The target is a PAS domain-containing protein from Fodinicurvata, modelled with this sequence: MAVDAKAYGFQEDASEAVRHLSAHLDSLRDGRTMPPKSKLFPEELPPSLLPGLFVVQVLGDEGPGSTGPWQLRYRLVGTHIVDASGIDWTGQELGPALLENRWQSYREAYEAPLRTRQPTCHRHDFRNFSEGRSYSSRRYLFPLCDSQERITLLVGFFVIESGAWRFG

The starting design is a 63-residue minibinder: MSDDFEDLSEADARREAEEVVEESGVRLSPRELRRALRQLNQVRRFFGLSRRRFRRLAERVFQ

Computed backbone of the complex, before any changes:
Amino acid sequence: MAVDAKAYGFQEDASEAVRHLSAHLDSLRDGRTMPPKSKLFPEELPPSLLPGLFVVQVLGDEGPGSTGPWQLRYRLVGTHIVDASGIDWTGQELGPALLENRWQSYREAYEAPLRTRQPTCHRHDFRNFSEGRSYSSRRYLFPLCDSQERITLLVGFFVIESGAWRFG
Amino acid sequence: MSDDFEDLSEADARREAEEVVEESGVRLSPRELRRALRQLNQVRRFFGLSRRRFRRLAERVFQ
């Protein structure tokens, strides 16, 4: 049976990859608010997702009602993301030292799923400085939890949209 | 040191992935191959994949 993304994740997104990721993660929830990290097996994901996939470790979540502070660290950054940004942030902590003037925008985006305990999507326009091109993109974040419903992981997916009118 | 129940080493992972590429017949430029190997290794390291699980992942990637 085809996995139906309507129950968890995103439907207005035209990307088949995001719908497949949503449906896969939804299938792991088994009635819970969010999927347990312990049920995530990467070899069972559609392999076309891997280039746009990233993983963020979450520390400091105390379960439902938690307001932070959270500590966030990249643990996996897919090759498409590295190619687009020019930087592999794997192992680095998100914060003012890494992101400087971008920190507040990133903080708002990454903390949204931690507060809502639901998947989120944020649109960002960005410039590839190595090529001097501008892109419109979407960052999808899916929270995963431990057995006590503390969020321990964000699975992210990054989509560069084909808004050609923005390439200048 | 390397067995089916322990984490696969980076050298062994490269060997496994290259075997899968050759068996699949997929043609990749050297840059494309390096990118795919880096991606596979990121997943292997974070999830602690065994040889069997890593090969399954590579087979799905290089299909």

The site combines a nonpolar patch, including target Leu40, Pro42, Leu50, Val55 and Leu76, with acidic residues. The binder's second helix covers the patch with Gln39, Gln42, Val43, Phe46 and Phe47, while its Arg35 pairs with target Asp83. The third helix presents Arg53, Arg56, Leu57 and Arg60 to the region around target Glu43 and Glu44.

All structures and effects described here are computed predictions, not measurements.

## Variant 1: Q39L

Under Q39L, predicted affinity for the target holds steady. Binder Gln39 rests against target Leu50 and Thr79, whereas leucine meets Leu50 and Pro51. A nonpolar side chain suits these neighbours, but binder Arg35 and Gln42 lose their packing on target Thr79 and Leu76, respectively, which may cancel any benefit. The starting design is retained.

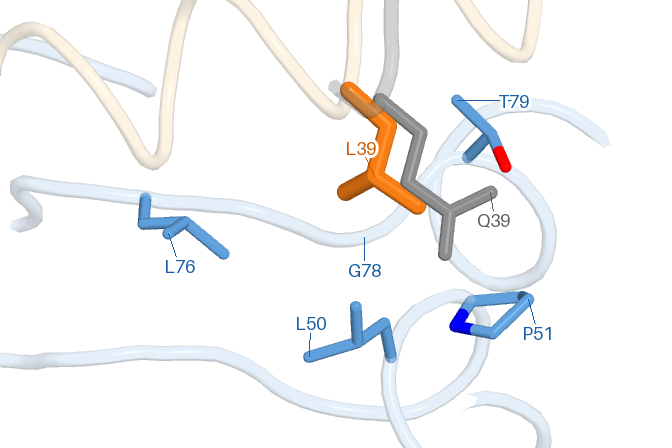
Q39L, with the old side chain in gray, the new one in orange and target residues, including Leu50, Pro51 and Thr79, in blue. These views use one predicted model apiece and draw its polar contacts as dashes; some don't hold up in repeat predictions, and the text doesn't count them.

## Variant 2: Q39H, F47I and V61M

Introducing Q39H, F47I and V61M sharply decreases predicted affinity. The variant cannot be placed reliably on the target, so its contacts are unknown. Isoleucine may cover target Leu40 and Pro42 less well than the ring of binder Phe47, but the three effects cannot be separated. None is kept.

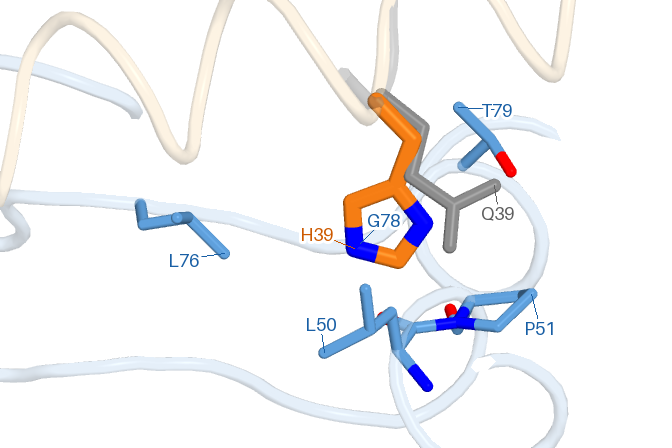
Q39H beside target Leu50, Pro51 and Thr79.

## Variant 3: L57I

With L57I installed, the design is predicted to be an equivalent binder. On the third helix, isoleucine keeps leucine's contact with target Glu43 and adds Pro42. Binder Val43 also reaches target Leu50, while binder Gln39 leaves target Thr79. The packing seems to be redistributed without net benefit, and Leu57 stays.

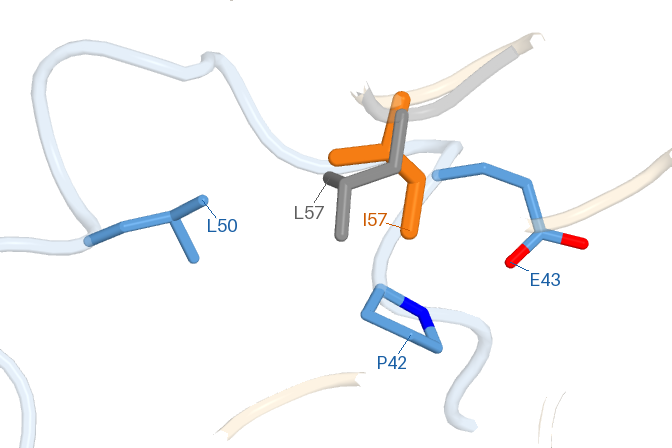
L57I with target Pro42, Glu43 and Leu50.

## Variant 4: L8I and R56K

Once L8I and R56K are made, binding is expected to increase relative to the starting design. Binder position 8 lies in a loop and has no lasting target contact with either side chain. At position 56, arginine's salt bridge to target Glu44 gives way to lysine packing against Glu43. These contacts do not explain the gain. Both substitutions enter the best design so far.

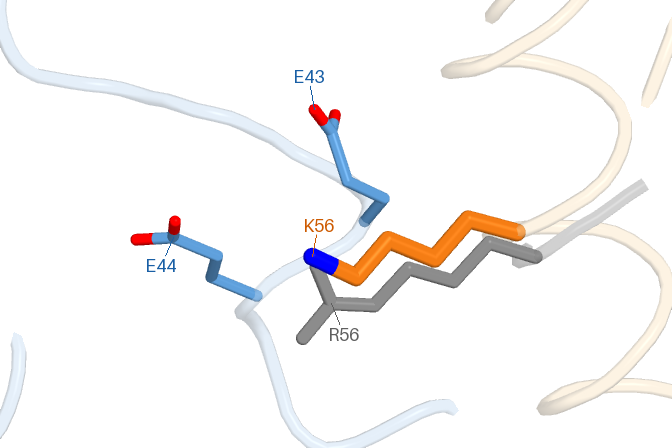
R56K next to target Glu43 and Glu44.

## Variant 5: E22R, Q39L and Q42R

For the variant with E22R, Q39L and Q42R, modelled affinity improves. Binder Arg42 preserves glutamine's hydrogen bond to the backbone of target Val77, and adds a salt bridge to Asp88 and a hydrogen bond to Thr90. Arginine's long, charged side chain has enough donors to serve all these partners.

Binder Leu39 lies against target Leu50, Pro51 and Thr79, as glutamine does in the preceding design, but cannot hydrogen bond to Thr79. Position 22, on the first helix, makes no persistent contact. Arg42 is a plausible contributor, although this variant does not isolate it. All three substitutions are carried forward.

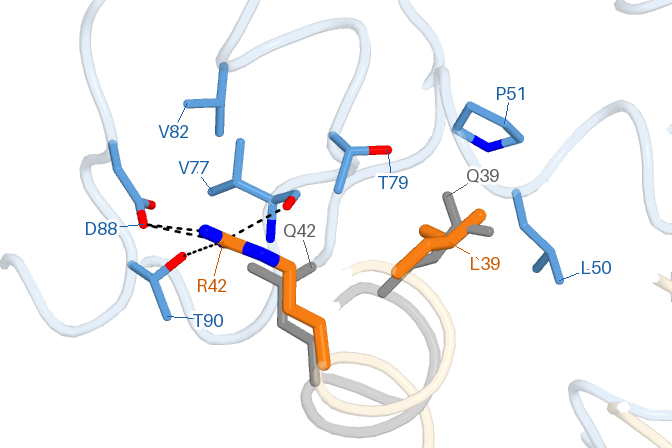
Q42R and Q39L among target Leu50, Pro51, Val77, Thr79, Asp88 and Thr90.

## Variant 6: R38D

As a result of R38D, the binder gains predicted affinity. Arg38, on the second helix, only grazes target Thr79 and Asp83, whereas aspartate settles against Thr79. The shorter side chain may fit better, and its negative charge might ease repulsion between binder Arg35 and Arg42, each about a helical turn away. R38D joins the best design so far.

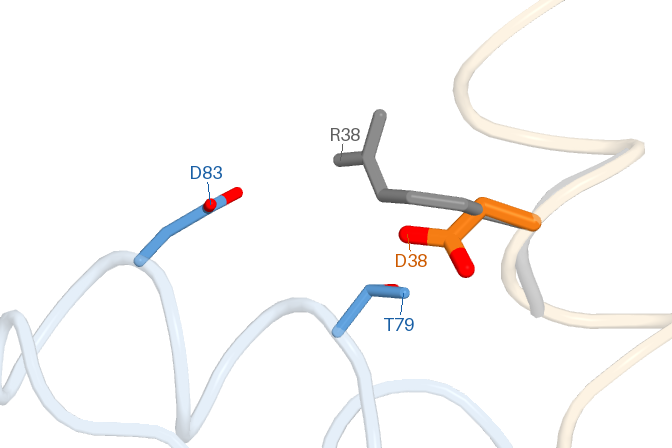
R38D near target Thr79 and Asp83.

## Variant 7: D38R and R42Q

Under the reversions D38R and R42Q, computed affinity drops steeply. Binder Arg38 loses aspartate's contact with target Thr79. Gln42 merely skims its neighbours, without arginine's bonds to target Val77, Asp88 and Thr90. Both changes may loosen this stretch of the second helix, and neither is adopted.

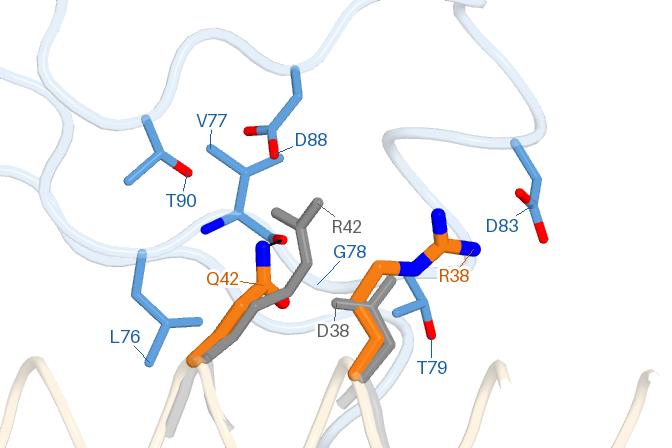
R42Q and D38R with target Val77, Thr79, Asp83, Asp88 and Thr90.

## Variant 8: R53K

Introducing R53K leaves predicted affinity essentially unchanged. On the third helix, lysine still lies against target Glu43 but lacks arginine's salt bridge to it. That bridge appears dispensable, at least while a positive charge remains near the glutamate. The binder retains Arg53.

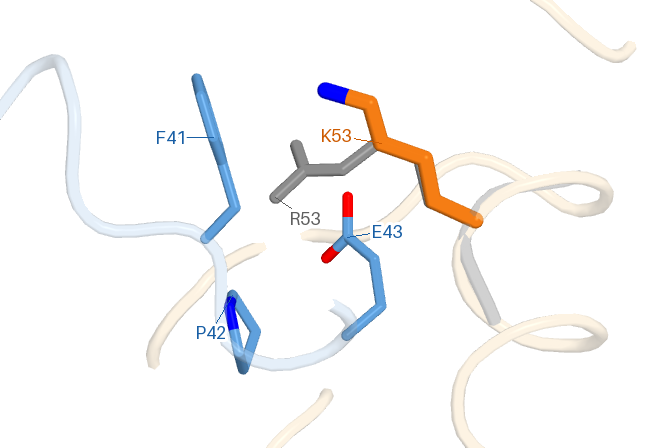
R53K beside target Phe41, Pro42 and Glu43.

## Variant 9: F47K

With F47K installed, the design is predicted to be a far weaker binder. Binder Phe47 covers target Leu40, Pro42 and Leu76, whereas lysine hydrogen bonds to the Leu40 backbone and leans on Phe41. Other contacts rearrange: binder Phe46 trades target Leu153 for Pro42, and binder Lys56 loses target Glu43 and Glu44. The new hydrogen bond probably cannot repay the cost of replacing a ring with a charge on a nonpolar surface. Phe47 is kept.

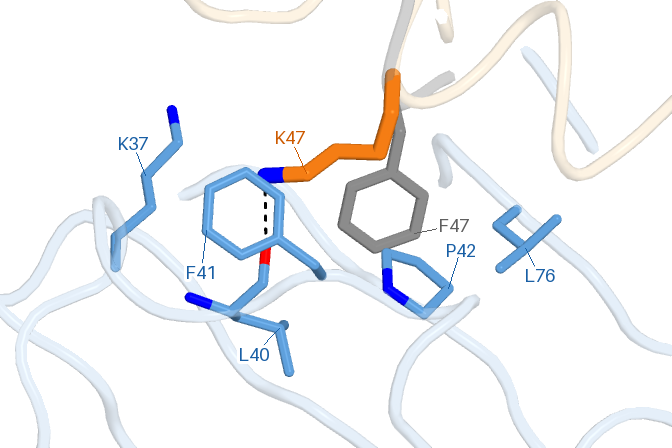
F47K with target Leu40, Phe41, Pro42 and Leu76.

## Variant 10: R42Y and R53D

Once R42Y and R53D are made, binding is expected to fall far below that of the best design so far. No dependable bound arrangement emerges. Tyrosine cannot reproduce the salt bridge from binder Arg42 to target Asp88, and binder Asp53 would bring a like charge toward target Glu43. Either could contribute, and both are discarded.

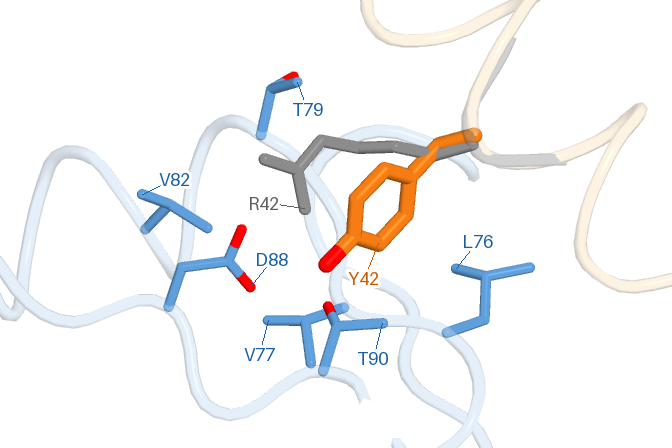
R42Y, with the variant laid onto the earlier design's pose, near target Val77, Asp88 and Thr90.

## Variant 11: L39Q and K56F

For the variant with L39Q and K56F, predicted affinity holds steady. Binder Gln39 gives up target Pro51 but forms hydrogen bonds with Thr79 and the Leu50 backbone. Binder Phe56 still touches target Glu43 but lacks lysine's salt bridge to Glu44, and binder Arg60 loses its hydrogen bond to the Glu44 backbone. Gains and losses may balance, or both positions may simply be tolerant. Neither substitution is carried forward.

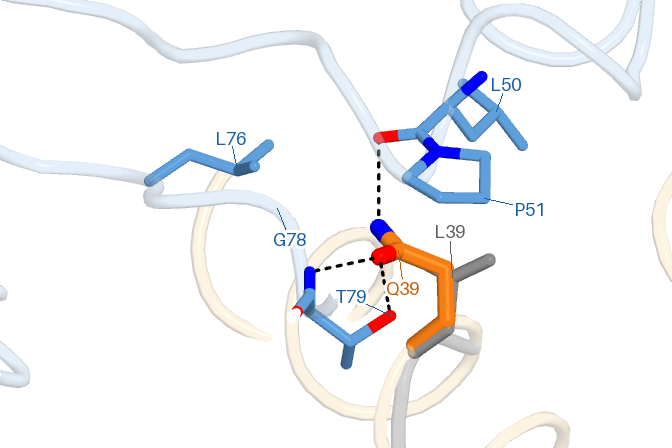
L39Q alongside target Leu50, Pro51 and Thr79.

## Variant 12: R35E, L39Y and L57V

As a result of R35E, L39Y and L57V, much predicted affinity is lost. The binder's placement is too uncertain to assign contacts. Binder Glu35 could repel target Asp83, the partner of Arg35. Tyrosine may also crowd target Leu50 and Pro51, and valine may fall short of target Glu43. The cause remains unresolved, and all three are dropped.

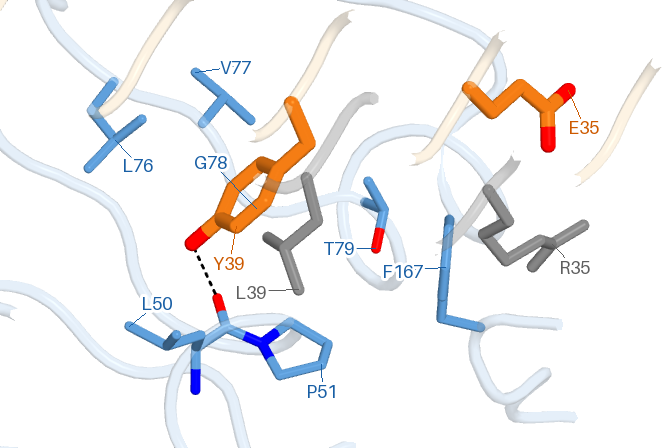
L39Y and R35E with target Leu50, Pro51, Thr79 and Phe167.

## Variant 13: V61M

Under V61M, computed affinity stays level. Binder Val61, near the end of the third helix, only brushes target Pro47 and Leu50, and the longer methionine does no more. The position seems too peripheral for the extra length to matter, and valine remains.

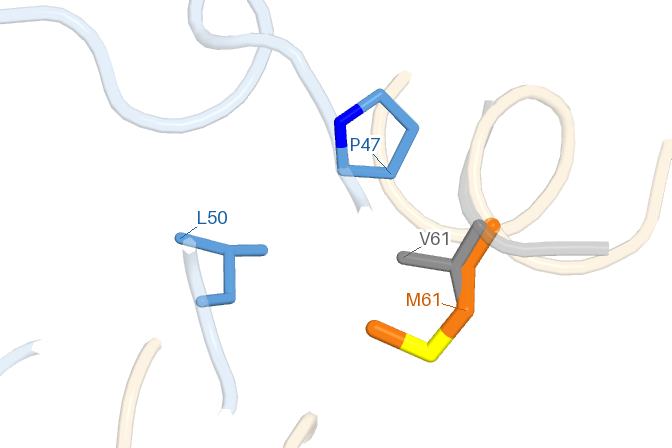
V61M near target Pro47 and Leu50.

## Variant 14: R42Q

Introducing R42Q alone greatly decreases predicted affinity. Glutamine offers a hydrogen bond to target Asp88 in place of the salt bridge, and the bonds to Val77 and Thr90 disappear. Binder Asp38 also loses its contact with target Thr79. This variant isolates the importance of Arg42, whose reach and charge probably anchor this part of the helix. Arginine stays.

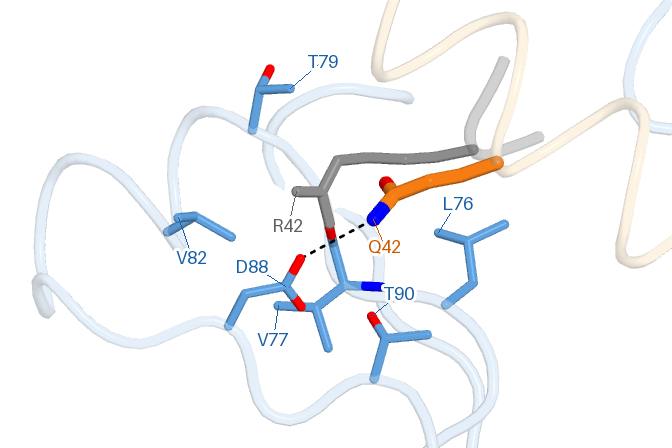
R42Q among target Val77, Thr79, Asp88 and Thr90.

## Variant 15: F47M and K56R

With F47M and K56R installed, the design is predicted to be an inferior binder. Binder Met47 touches target Phe41 and Pro42 but misses Leu40 and Leu76, which the ring reaches. Binder Arg56 forms a salt bridge with target Glu43 in place of lysine's bridge to Glu44. Poorer coverage of the nonpolar patch is a plausible cause, though the paired changes leave this open. Neither is kept.

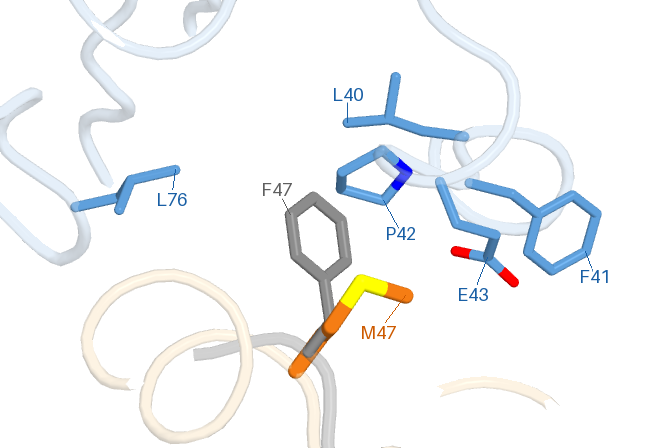
F47M beside target Leu40, Phe41, Pro42 and Leu76.

## Variant 16: K56R

Once K56R is made alone, binding is expected to stay level with the best design so far. Arginine maintains contact with target Glu43 without the salt bridge to Glu44. This tolerance points to F47M as the likelier source of the loss in variant 15, and cautions against crediting lysine for the gain in variant 4. The binder keeps Lys56.

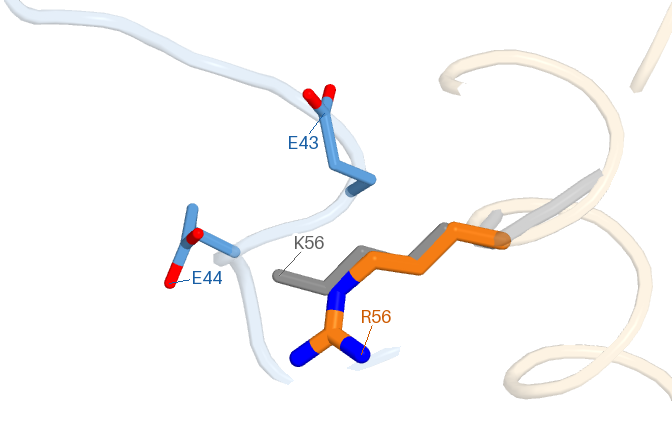
K56R with target Glu43 and Glu44.

## Variant 17: R53M and R60V

For the variant with R53M and R60V, modelled affinity declines sharply. The predicted complex is unreliable, so only the old contacts offer clues. Methionine cannot form binder Arg53's salt bridge to target Glu43. Valine's side chain cannot replace the hydrogen bonds from binder Arg60 to the backbone of target Glu43, Glu44 and Leu45. Together they may release the third helix, and both arginines are retained.

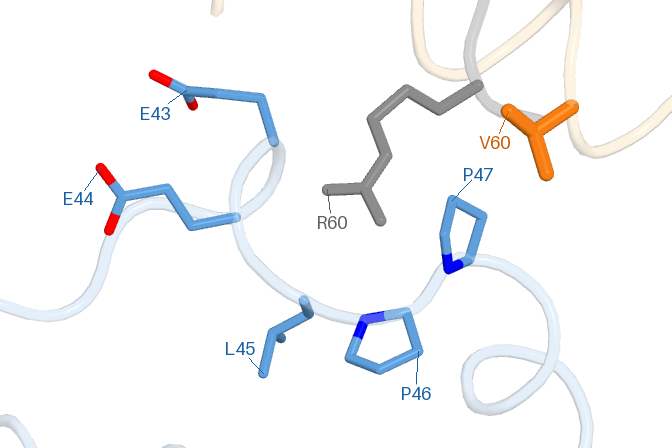
R60V alongside target Glu43, Glu44, Leu45, Pro46 and Pro47.

## Variant 18: L39F, R42S and K56P

As a result of L39F, R42S and K56P, a great deal of predicted affinity is lost. Binder Phe39 exchanges target Pro51 for Val77 and Gly78, while the short Ser42 makes none of arginine's polar bonds. Binder Pro56 has no stable target contact and may distort the third helix. The loss is consistent with the importance of Arg42, but cannot be assigned to one substitution. None is adopted.

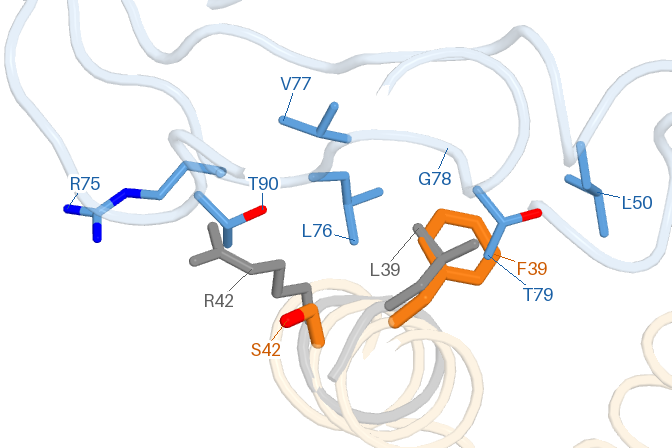
L39F and R42S, with the old binder laid onto the new pose, near target Leu50, Val77, Thr79 and Thr90.

## The final design and the target's preferences

The best design overall is variant 6, which carries L8I, E22R, R38D, Q39L, Q42R and R56K: MSDDFEDISEADARREAEEVVRESGVRLSPRELRRALDLLNRVRRFFGLSRRRFRKLAERVFQ

It is predicted to bind far better than the starting design, and its interface is modelled with confidence.

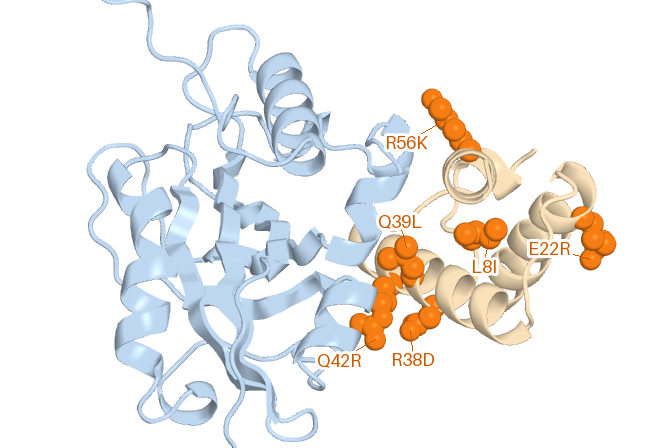
The final complex, with the target in pale blue, the binder in pale orange and the side chains that differ from the start as orange spheres.

The predictions most clearly favor two side chains on the binder's second helix: arginine at 42, linking target Val77, Asp88 and Thr90, and phenylalanine at 47, covering target Leu40, Pro42 and Leu76. They also prefer aspartate to arginine at binder position 38, beside target Thr79. Binder Val43 and Phe46 extend the nonpolar contact, although neither is varied.

Positive charges facing the target's acidic regions also appear favored, with binder Arg35 at target Asp83 and binder Arg53 and Arg60 around target Glu43 and Glu44. This evidence is weaker, because those charges are removed only alongside other changes. The binder has more latitude elsewhere, accepting leucine or glutamine at 39, lysine or arginine at 53 and 56, leucine or isoleucine at 57, and valine or methionine at 61.

The predictions argue against a neutral side chain at binder position 42 and against lysine, and probably methionine, at 47. More tentatively, they disfavor acidic residues at 35 or 53 and the loss of Arg60's hydrogen bonds to the target backbone.